# Designing a nanobody against KdsD

The target is KdsD, a bacterial arabinose 5-phosphate isomerase, possibly represented here by just one domain. Its site spans helices and loops, with charged side chains surrounding a hydrophobic patch.

Target sequence: MVVSPKDTVYRALQLMAENNVGAVMITEGGRMLGIFTERDYCRKVILMGRSSLNTPIEEIMTRKMITVGPSQPLEECLELMTRYRIRHLPVQDGEKLIGLVSMRDVMTMMISIKEDRIQRLENYILGAEYQH

Starting nanobody (VHH): EVQLVESGGGLVQPGGSLRLSCTTSTSTSDPYRTGWYRQAPGKQRELVASITSTGYKKYADSMKGRFTISRDNARNTVFLEMNNLTTEDTAVYYCNAQFVDSDGELEDYWGQGTQVTVSS

Predicted structure:
Amino acid sequence: MVVSPKDTVYRALQLMAENNVGAVMITEGGRMLGIFTERDYCRKVILMGRSSLNTPIEEIMTRKMITVGPSQPLEECLELMTRYRIRHLPVQDGEKLIGLVSMRDVMTMMISIKEDRIQRLENYILGAEYQH
Amino acid sequence: EVQLVESGGGLVQPGGSLRLSCTTSTSTSDPYRTGWYRQAPGKQRELVASITSTGYKKYADSMKGRFTISRDNARNTVFLEMNNLTTEDTAVYYCNAQFVDSDGELEDYWGQGTQVTVSS
């Protein structure tokens, strides 16, 4: 999910609600300028008395943040998120923005991998016991 | 408040070695990235090496093979081991640490710098 720096906070919130995501990235000419999260909305907009209808997102976005590569292990992504209390990591390959991964995405993928591993182990054990 | 304490600089002869250390104090969380920059007179500050909390290291191309960065997590201390020093390595070396603030943004902190002089 991406928006331009001149889009309003309200527009970003609409996209987040429509797509059931907790963050959007702000880009211009394919370059990442920042991120805006539900957490940013609470801390930088509502609690500061700003109007989401009138505030350009570039005024309140987070600009400088931890990023990860496309080959970064899921466990390291989760460790960074928990250690530094962040819920979203931009994914970059060199200087190219690839996408955004959330804590929900990482947890879902890790659960799916563990479920698949458990199923393969069960099939192996059952096959070995019956030897057929 | 975050403070960076640098040590290990000084005067050394060409071909010699020095070990710089940087200790981070007074933090509720570990820095994400700690590293060393240097600045020679009349030149811009340049990256020498950095290391992340997960152990990922980055070196400037000109430092490959001569400098080694390492981290002692228990003491929040980062070391730069500099070998085969030349007069071109003469500079003020600054420790830099990046912390993640409450909004998830990286904030840079800098040490006061330690002078390294390579002279015969």
């Amino acid at each position: 999910m991406v928006v331009s720096p001149k889009d309003t906070v309200y527009r970003a919130l609409q996209l987040m609600a429509e797509n059931n995501v907790g963050a959007v990235m702000i880009t211009e000419g394919g370059r990442m300028l920042g991120i805006f999260t539900e957490r940013d909305y609470c801390r930088k907009v509502i609690l500061m008395g700003r109007s989401s209808l009138n505030t350009p997102i570039e005024e309140i976005m987070t600009r400088k943040m931890i990023t990860v590569g496309p080959s970064q292990p899921l466990e390291e992504c989760l460790e960074l998120m928990t250690r530094y209390r962040i819920r979203h990591l931009p994914v970059q390959d060199g200087e190219k923005l690839i996408g955004l991964v959330s804590m929900r995405d990482v947890m879902t993928m890790m659960i799916s991998i563990k479920e698949d591993r458990i199923q393969r182990l069960e099939n192996y054990i059952l096959g070995a016991e019956y030897q057929h | 408040e975050v403070q960076l304490v640098e040590s290990g600089g000084g005067l050394v002869q060409p071909g010699g070695s020095l070990r710089l250390s940087c200790t981070t104090s007074t933090s509720t969380s570990d820095p994400y990235r700690t590293g060393w920059y240097r600045q020679a007179p009349g030149k811009q500050r340049e990256l020498v090496a950095s290391i992340t909390s997960t152990g990922y290291k980055k070196y400037a191309d000109s430092m490959k093979g001569r400098f080694t960065i390492s981290r002692d997590n228990a003491r929040n201390t980062v070391f730069l081991e500099m070998n085969n020093l030349t007069t071109e390595d003469t500079a003020v070396y600054y420790c830099n640490a990046q912390f993640v603030d409450s909004d998830g943004e990286l904030e840079d902190y800098w040490g006061q710098g330690t002078q390294v002089t390579v002279s015969s």

Numbering runs sequentially along each chain, without an antibody scheme, and mutations are always in the binder. Every structure and binding outcome here is computed, not measured. The starting nanobody is the first lead.

## Design 1: E105D

Is the E105D variant predicted to bind more or less avidly than the current lead?

Prediction: Less avidly. In CDR3, the binder's Glu105 rests against the target's Thr62 and Lys64. Aspartate keeps the charge but is one carbon shorter, so reach may matter. The variant cannot be placed reliably and is dropped.

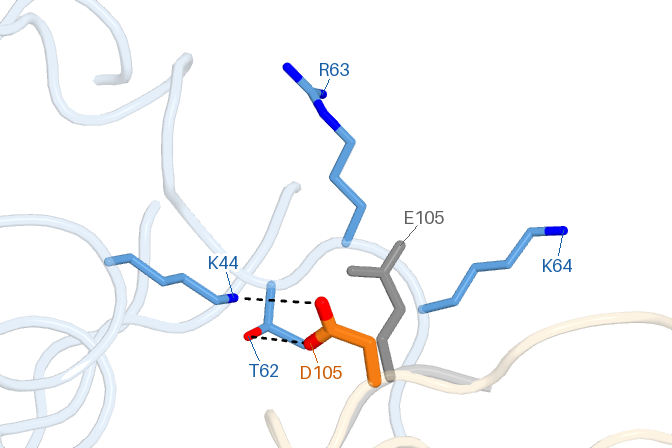
E105D near the target's Thr62 and Lys64, with the old side chain gray, the new one orange and target residues blue. The close-ups each come from a single predicted structure, whose polar contacts are dashed; the text follows the consensus of the predictions, so the two can differ.

## Design 2: Q98E/G104R

Does Q98E/G104R, in CDR3, help or hurt?

Prediction: It helps. Gly104 only grazes the target, whereas Arg104 lies against the target's Arg85 and Ile86 and hydrogen-bonds to the backbone of Tyr84 and Arg85. This may outweigh the like charge of nearby target Arg39. Gln98 brushes the target's Lys64, while Glu98 makes no stable contact in this model. Neither mutation is tested alone, and both carry forward.

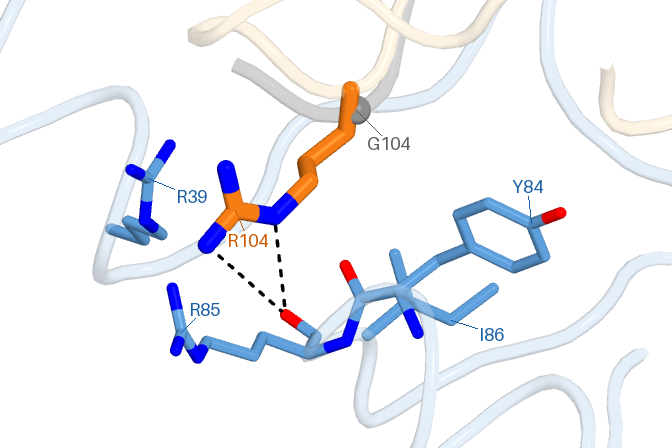
G104R beside the target's Arg39, Tyr84, Arg85 and Ile86.

## Design 3: Y56R

Is the Y56R variant predicted to be the better binder?

Prediction: Yes, better. In CDR2, Tyr56 lies against the target's Gln72, Pro73 and Glu76. Arginine gives up Pro73 but adds a salt bridge to Glu76, and that charge pairing probably explains the gain. This becomes the current lead.

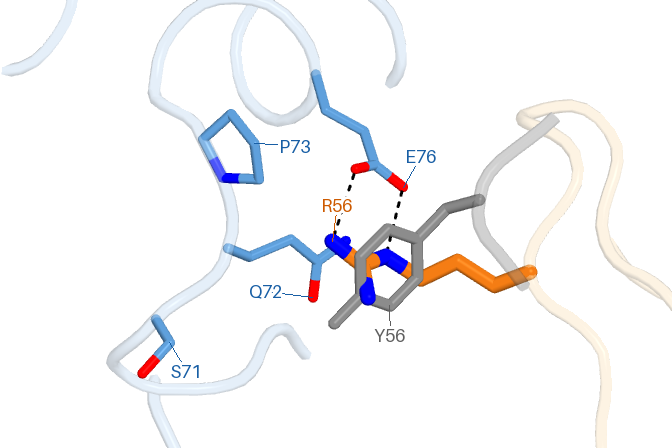
Y56R with the target's Gln72, Pro73 and Glu76.

## Design 4: S29P

True or false: S29P would cost the binder some of its predicted binding.

Prediction: False; binding is retained. Ser29 in CDR1 has no lasting contact. Proline settles against the target's Tyr84, and the binder's Asp30 gains a backbone hydrogen bond to it, yet these additions bring no clear benefit. The lead stands.

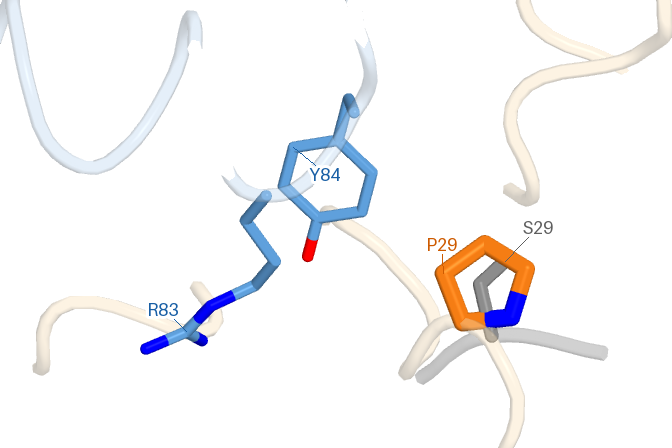
S29P near the target's Arg83 and Tyr84.

## Design 5: Y32P/R104H

Does Y32P/R104H make this binder stickier?

Prediction: No, far less sticky, and no dependable pose emerges. Tyr32 in CDR1 covers the target's hydrophobic patch of Ile66, Leu80 and Tyr84. Proline removes that aromatic ring and constrains the backbone, while histidine lacks Arg104's reach toward the target's Arg85. Either could be responsible, and neither is kept.

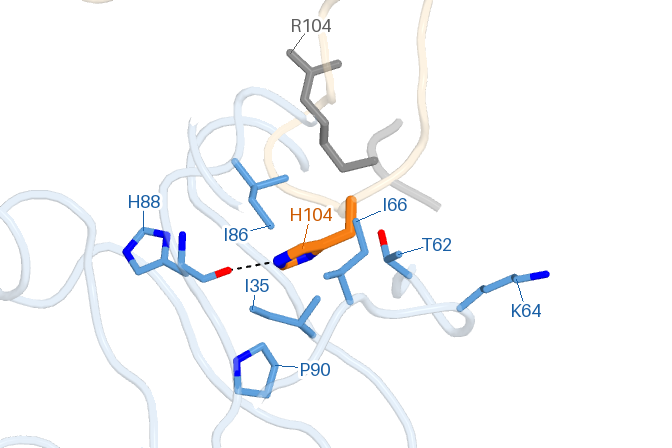
R104H with target residues including Lys64, Ile66 and Ile86.

## Design 6: P31L/S102D/E107V

Should P31L/S102D/E107V bind more or less avidly than the current lead?

Prediction: More avidly. Leu31 in CDR1 preserves proline's backbone hydrogen bond to the target's Tyr84. In CDR3, Asp102 keeps serine's backbone bond to the target's Arg39 but loses its bond to Arg43, and position 107 has no persistent contact before or after. The contacts do not explain the gain, though an acid may suit these nearby arginines. All three mutations carry forward.

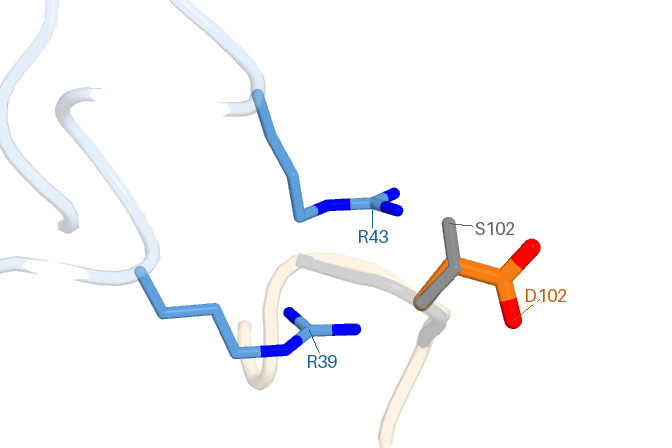
S102D beside the target's Arg39 and Arg43.

## Design 7: L106Y/D108Y

Does L106Y/D108Y, in CDR3, help or hurt?

Prediction: It hurts badly, leaving the pose uncertain. Leu106 nestles against the target's Lys64, Met65 and Ile66 and pairs backbone to backbone with Lys64, which also forms a salt bridge with the binder's Asp108. Tyrosines remove that charge pair and may crowd the loop. The lead is unchanged.

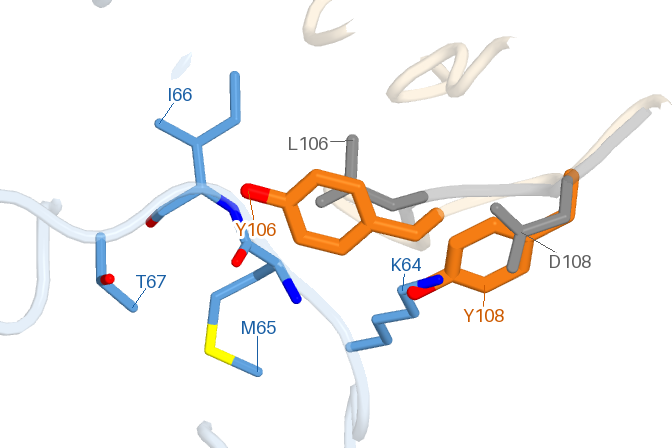
L106Y/D108Y overlaid on the lead's pose, beside target residues Lys64 through Thr67.

## Design 8: Y32W/L106Y

Is Y32W/L106Y predicted to be the better binder?

Prediction: No, far worse, with no trustworthy pose. Tyr32 and Leu106 both touch the target's Ile66, and enlarging them may overfill a snug surface. L106Y is shared with design 7 but never isolated, so the blame cannot be divided. Both are discarded.

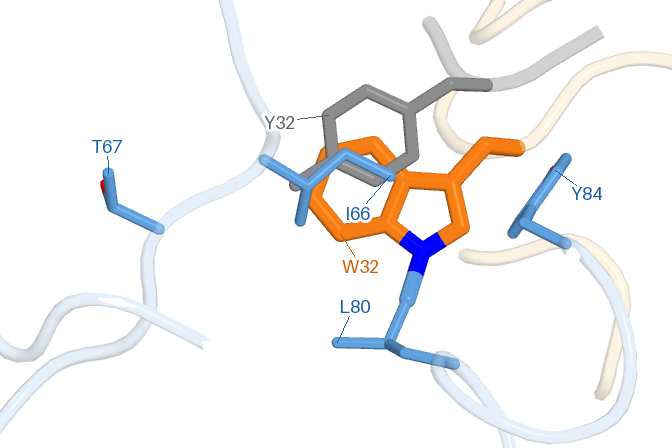
Y32W with the target's Ile66, Leu80 and Tyr84.

## Design 9: S29P/D30N/T34M

True or false: S29P/D30N/T34M, in CDR1, would weaken predicted binding.

Prediction: False; binding is retained. Before and after, position 29 skims the target's Arg83 and Tyr84, position 30 skims Tyr84, and position 34 makes no regular contact. The binder's Thr54 loses its packing against the target's Glu79 at no evident cost. The lead stays.

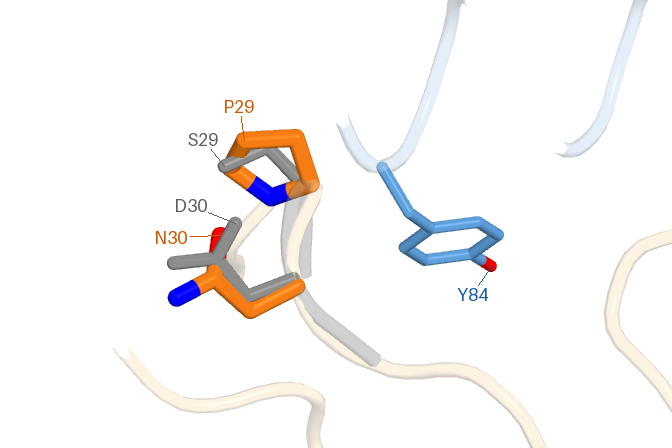
S29P/D30N near the target's Tyr84.

## Design 10: S29P

Does S29P make the current lead stickier?

Prediction: No, about equally sticky. In this updated background, serine and proline alike only graze the target's Arg83 and Tyr84. Stiffening this edge of CDR1 apparently offers little, and Ser29 remains.

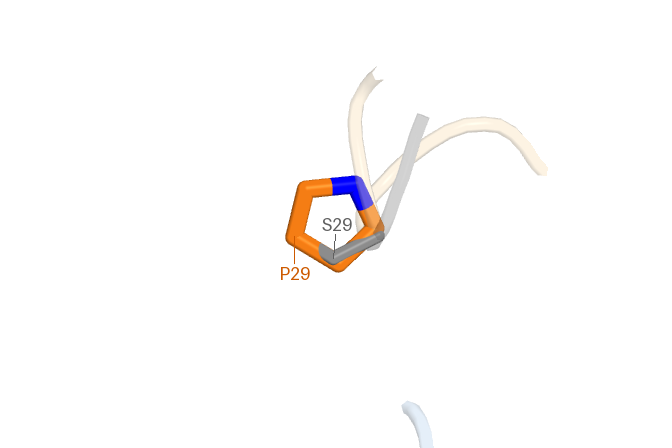
S29P, with no target residue near enough to be drawn.

## Design 11: Y32F/R56N/D108T

Would Y32F/R56N/D108T be expected to bind more or less avidly?

Prediction: Less avidly. Phe32 keeps tyrosine's packing against the target's Ile66, Leu80 and Tyr84. Asn56, however, trades the salt bridge with the target's Glu76 for a hydrogen bond, and Thr108 gives up the one with Lys64. The binder's Thr54 also lets go of Glu76. The lost charge pairs are plausible causes, though none is isolated. The lead holds.

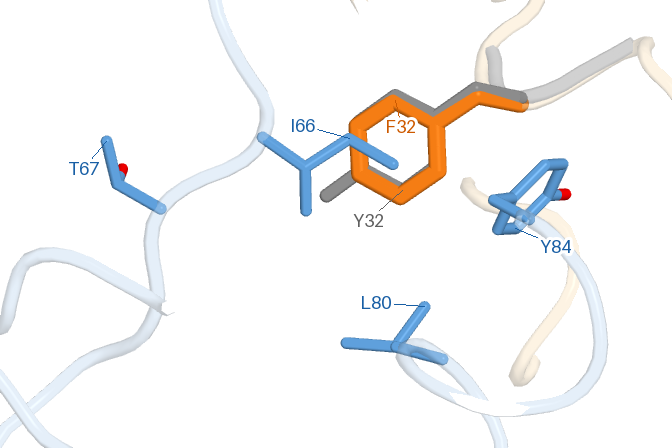
Y32F against the target's Ile66, Leu80 and Tyr84.

## Design 12: E105Q

Does E105Q help or hurt?

Prediction: Neither. Glutamine lies against the target's Thr62 and Lys64 just as glutamate does. Together with design 1, this suggests that length matters more than charge here. Glu105 stays.

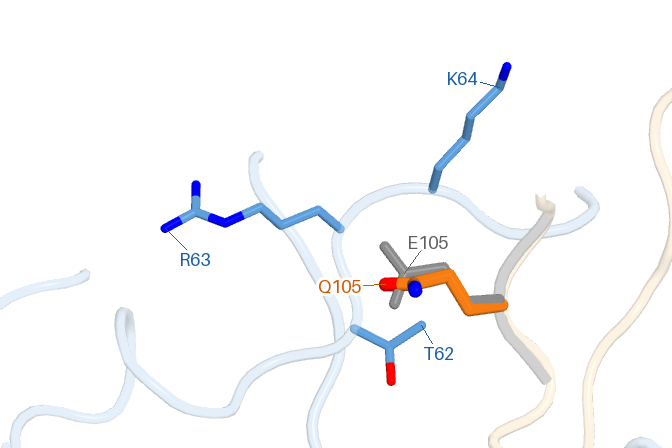
E105Q alongside the target's Thr62, Arg63 and Lys64.

## Design 13: S29P/D30N

Is S29P/D30N predicted to be the better binder?

Prediction: No, comparable. Both positions remain at the fringe of the target's Tyr84. The binder's Arg56 loses some packing against the target's Glu76 but keeps its salt bridge. The pair is not adopted.

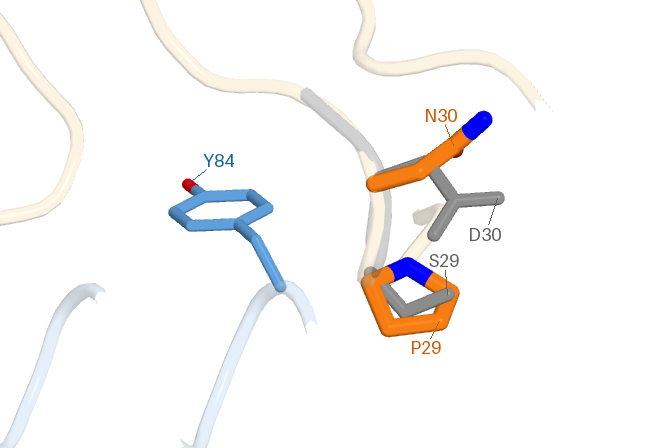
S29P/D30N with the target's Tyr84.

## Design 14: D30N

True or false: D30N would cost some predicted binding.

Prediction: False; binding is retained. Aspartate and asparagine each just brush the target's Tyr84, so the charge here seems dispensable. The lead keeps Asp30.

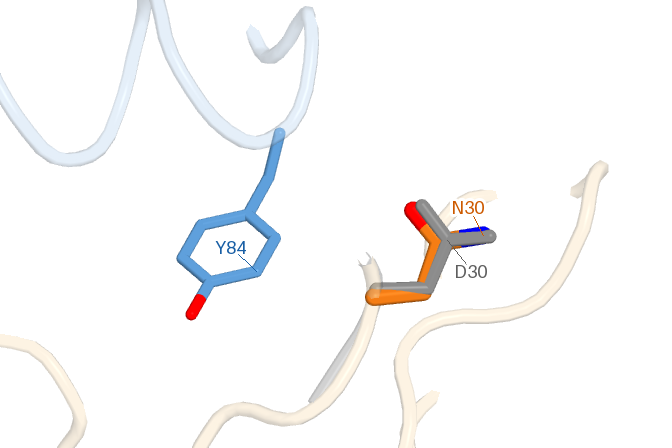
D30N next to the target's Tyr84.

## Design 15: S29A/Y32L/R56Q

Does S29A/Y32L/R56Q make this binder stickier?

Prediction: No, far less sticky, and its placement is unreliable. Leucine removes Tyr32's flat ring from the target's hydrophobic patch, and glutamine cannot form Arg56's salt bridge with the target's Glu76. These seem likelier causes than the change at peripheral Ser29. All three are rejected.

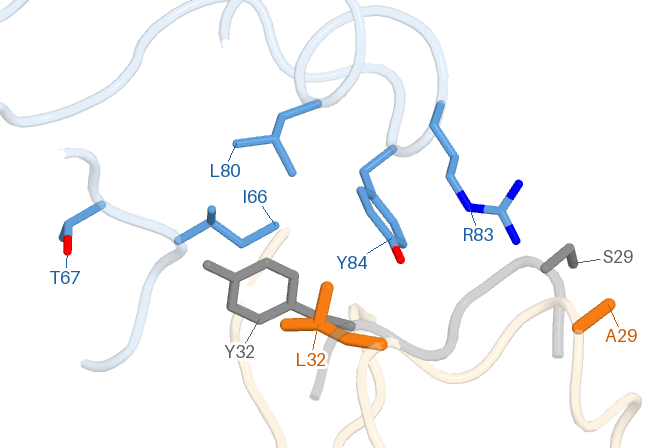
Y32L and S29A near the target's Ile66, Leu80, Arg83 and Tyr84.

## Design 16: R104W

Should R104W bind more or less avidly than the current lead?

Prediction: Far less avidly. Like arginine, tryptophan hydrogen-bonds to the backbone of the target's Tyr84 and Arg85 and touches Arg85 and Ile86. It even replaces the like-charge encounter with the target's Arg39 by packing. The contacts leave the loss unexplained, although a rigid, bulky ring may fit less comfortably. Arg104 stays.

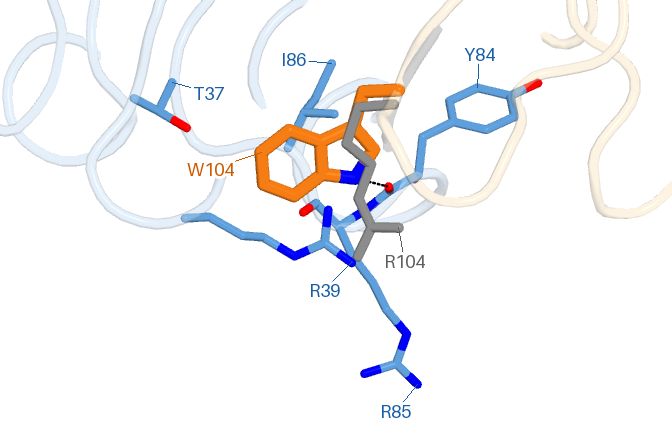
R104W among the target's Arg39, Tyr84, Arg85 and Ile86.

## Design 17: L106H

Does L106H help or hurt?

Prediction: It hurts severely, and no convincing pose remains. Leu106 fits against the target's Lys64, Met65 and Ile66, a largely nonpolar surface that a polar ring probably suits poorly. With both L106Y variants also faring badly, an aliphatic side chain appears preferred. Leu106 stays.

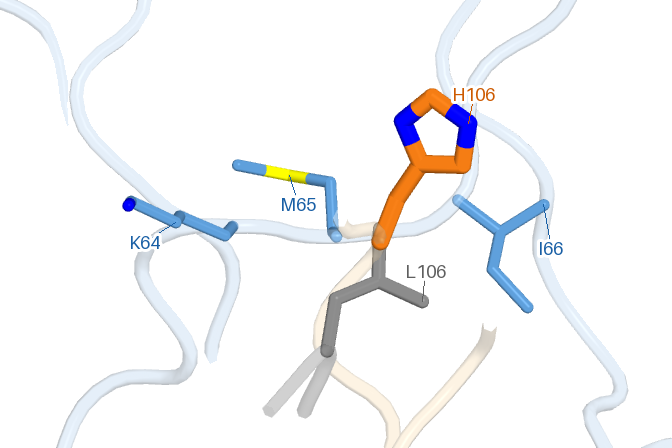
L106H against the target's Lys64, Met65 and Ile66.

## What the predictions favor

The best is design 6, carrying P31L/Y56R/Q98E/S102D/G104R/E107V. It is predicted to bind far better than the start, with a confidently modelled interface.

Final sequence: EVQLVESGGGLVQPGGSLRLSCTTSTSTSDLYRTGWYRQAPGKQRELVASITSTGRKKYADSMKGRFTISRDNARNTVFLEMNNLTTEDTAVYYCNAEFVDDDRELVDYWGQGTQVTVSS

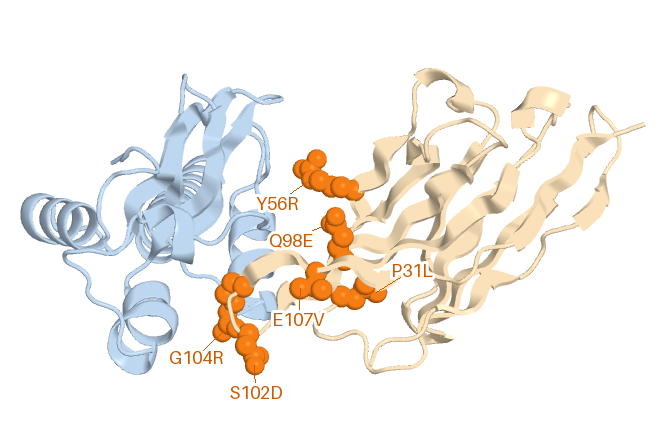
The final complex, target pale blue and binder pale orange, with side chains that differ from the start as orange spheres.

The predictions favor tyrosine at binder position 32 over the target's Ile66, Leu80 and Tyr84, and leucine at 106 along Lys64 to Ile66. They favor arginine at 56 to pair with the target's Glu76, arginine at 104 to reach the backbone of Tyr84 and Arg85, and the length of glutamate or glutamine at 105. In the final model, the binder's Glu98 and Asp108 form salt bridges with the target's Lys64, and Asp103 with Arg43, while the binder's Ser53 and Thr54 hydrogen-bond to the target's helix.

Binder positions 29, 30 and 34 tolerate the mutations tried but offer no predicted gain. The predictions argue against rings at 104 or 106 and against shortening 105. From combined mutations only, they also discourage replacing Tyr32 or giving up the salt bridges at 56 and 108.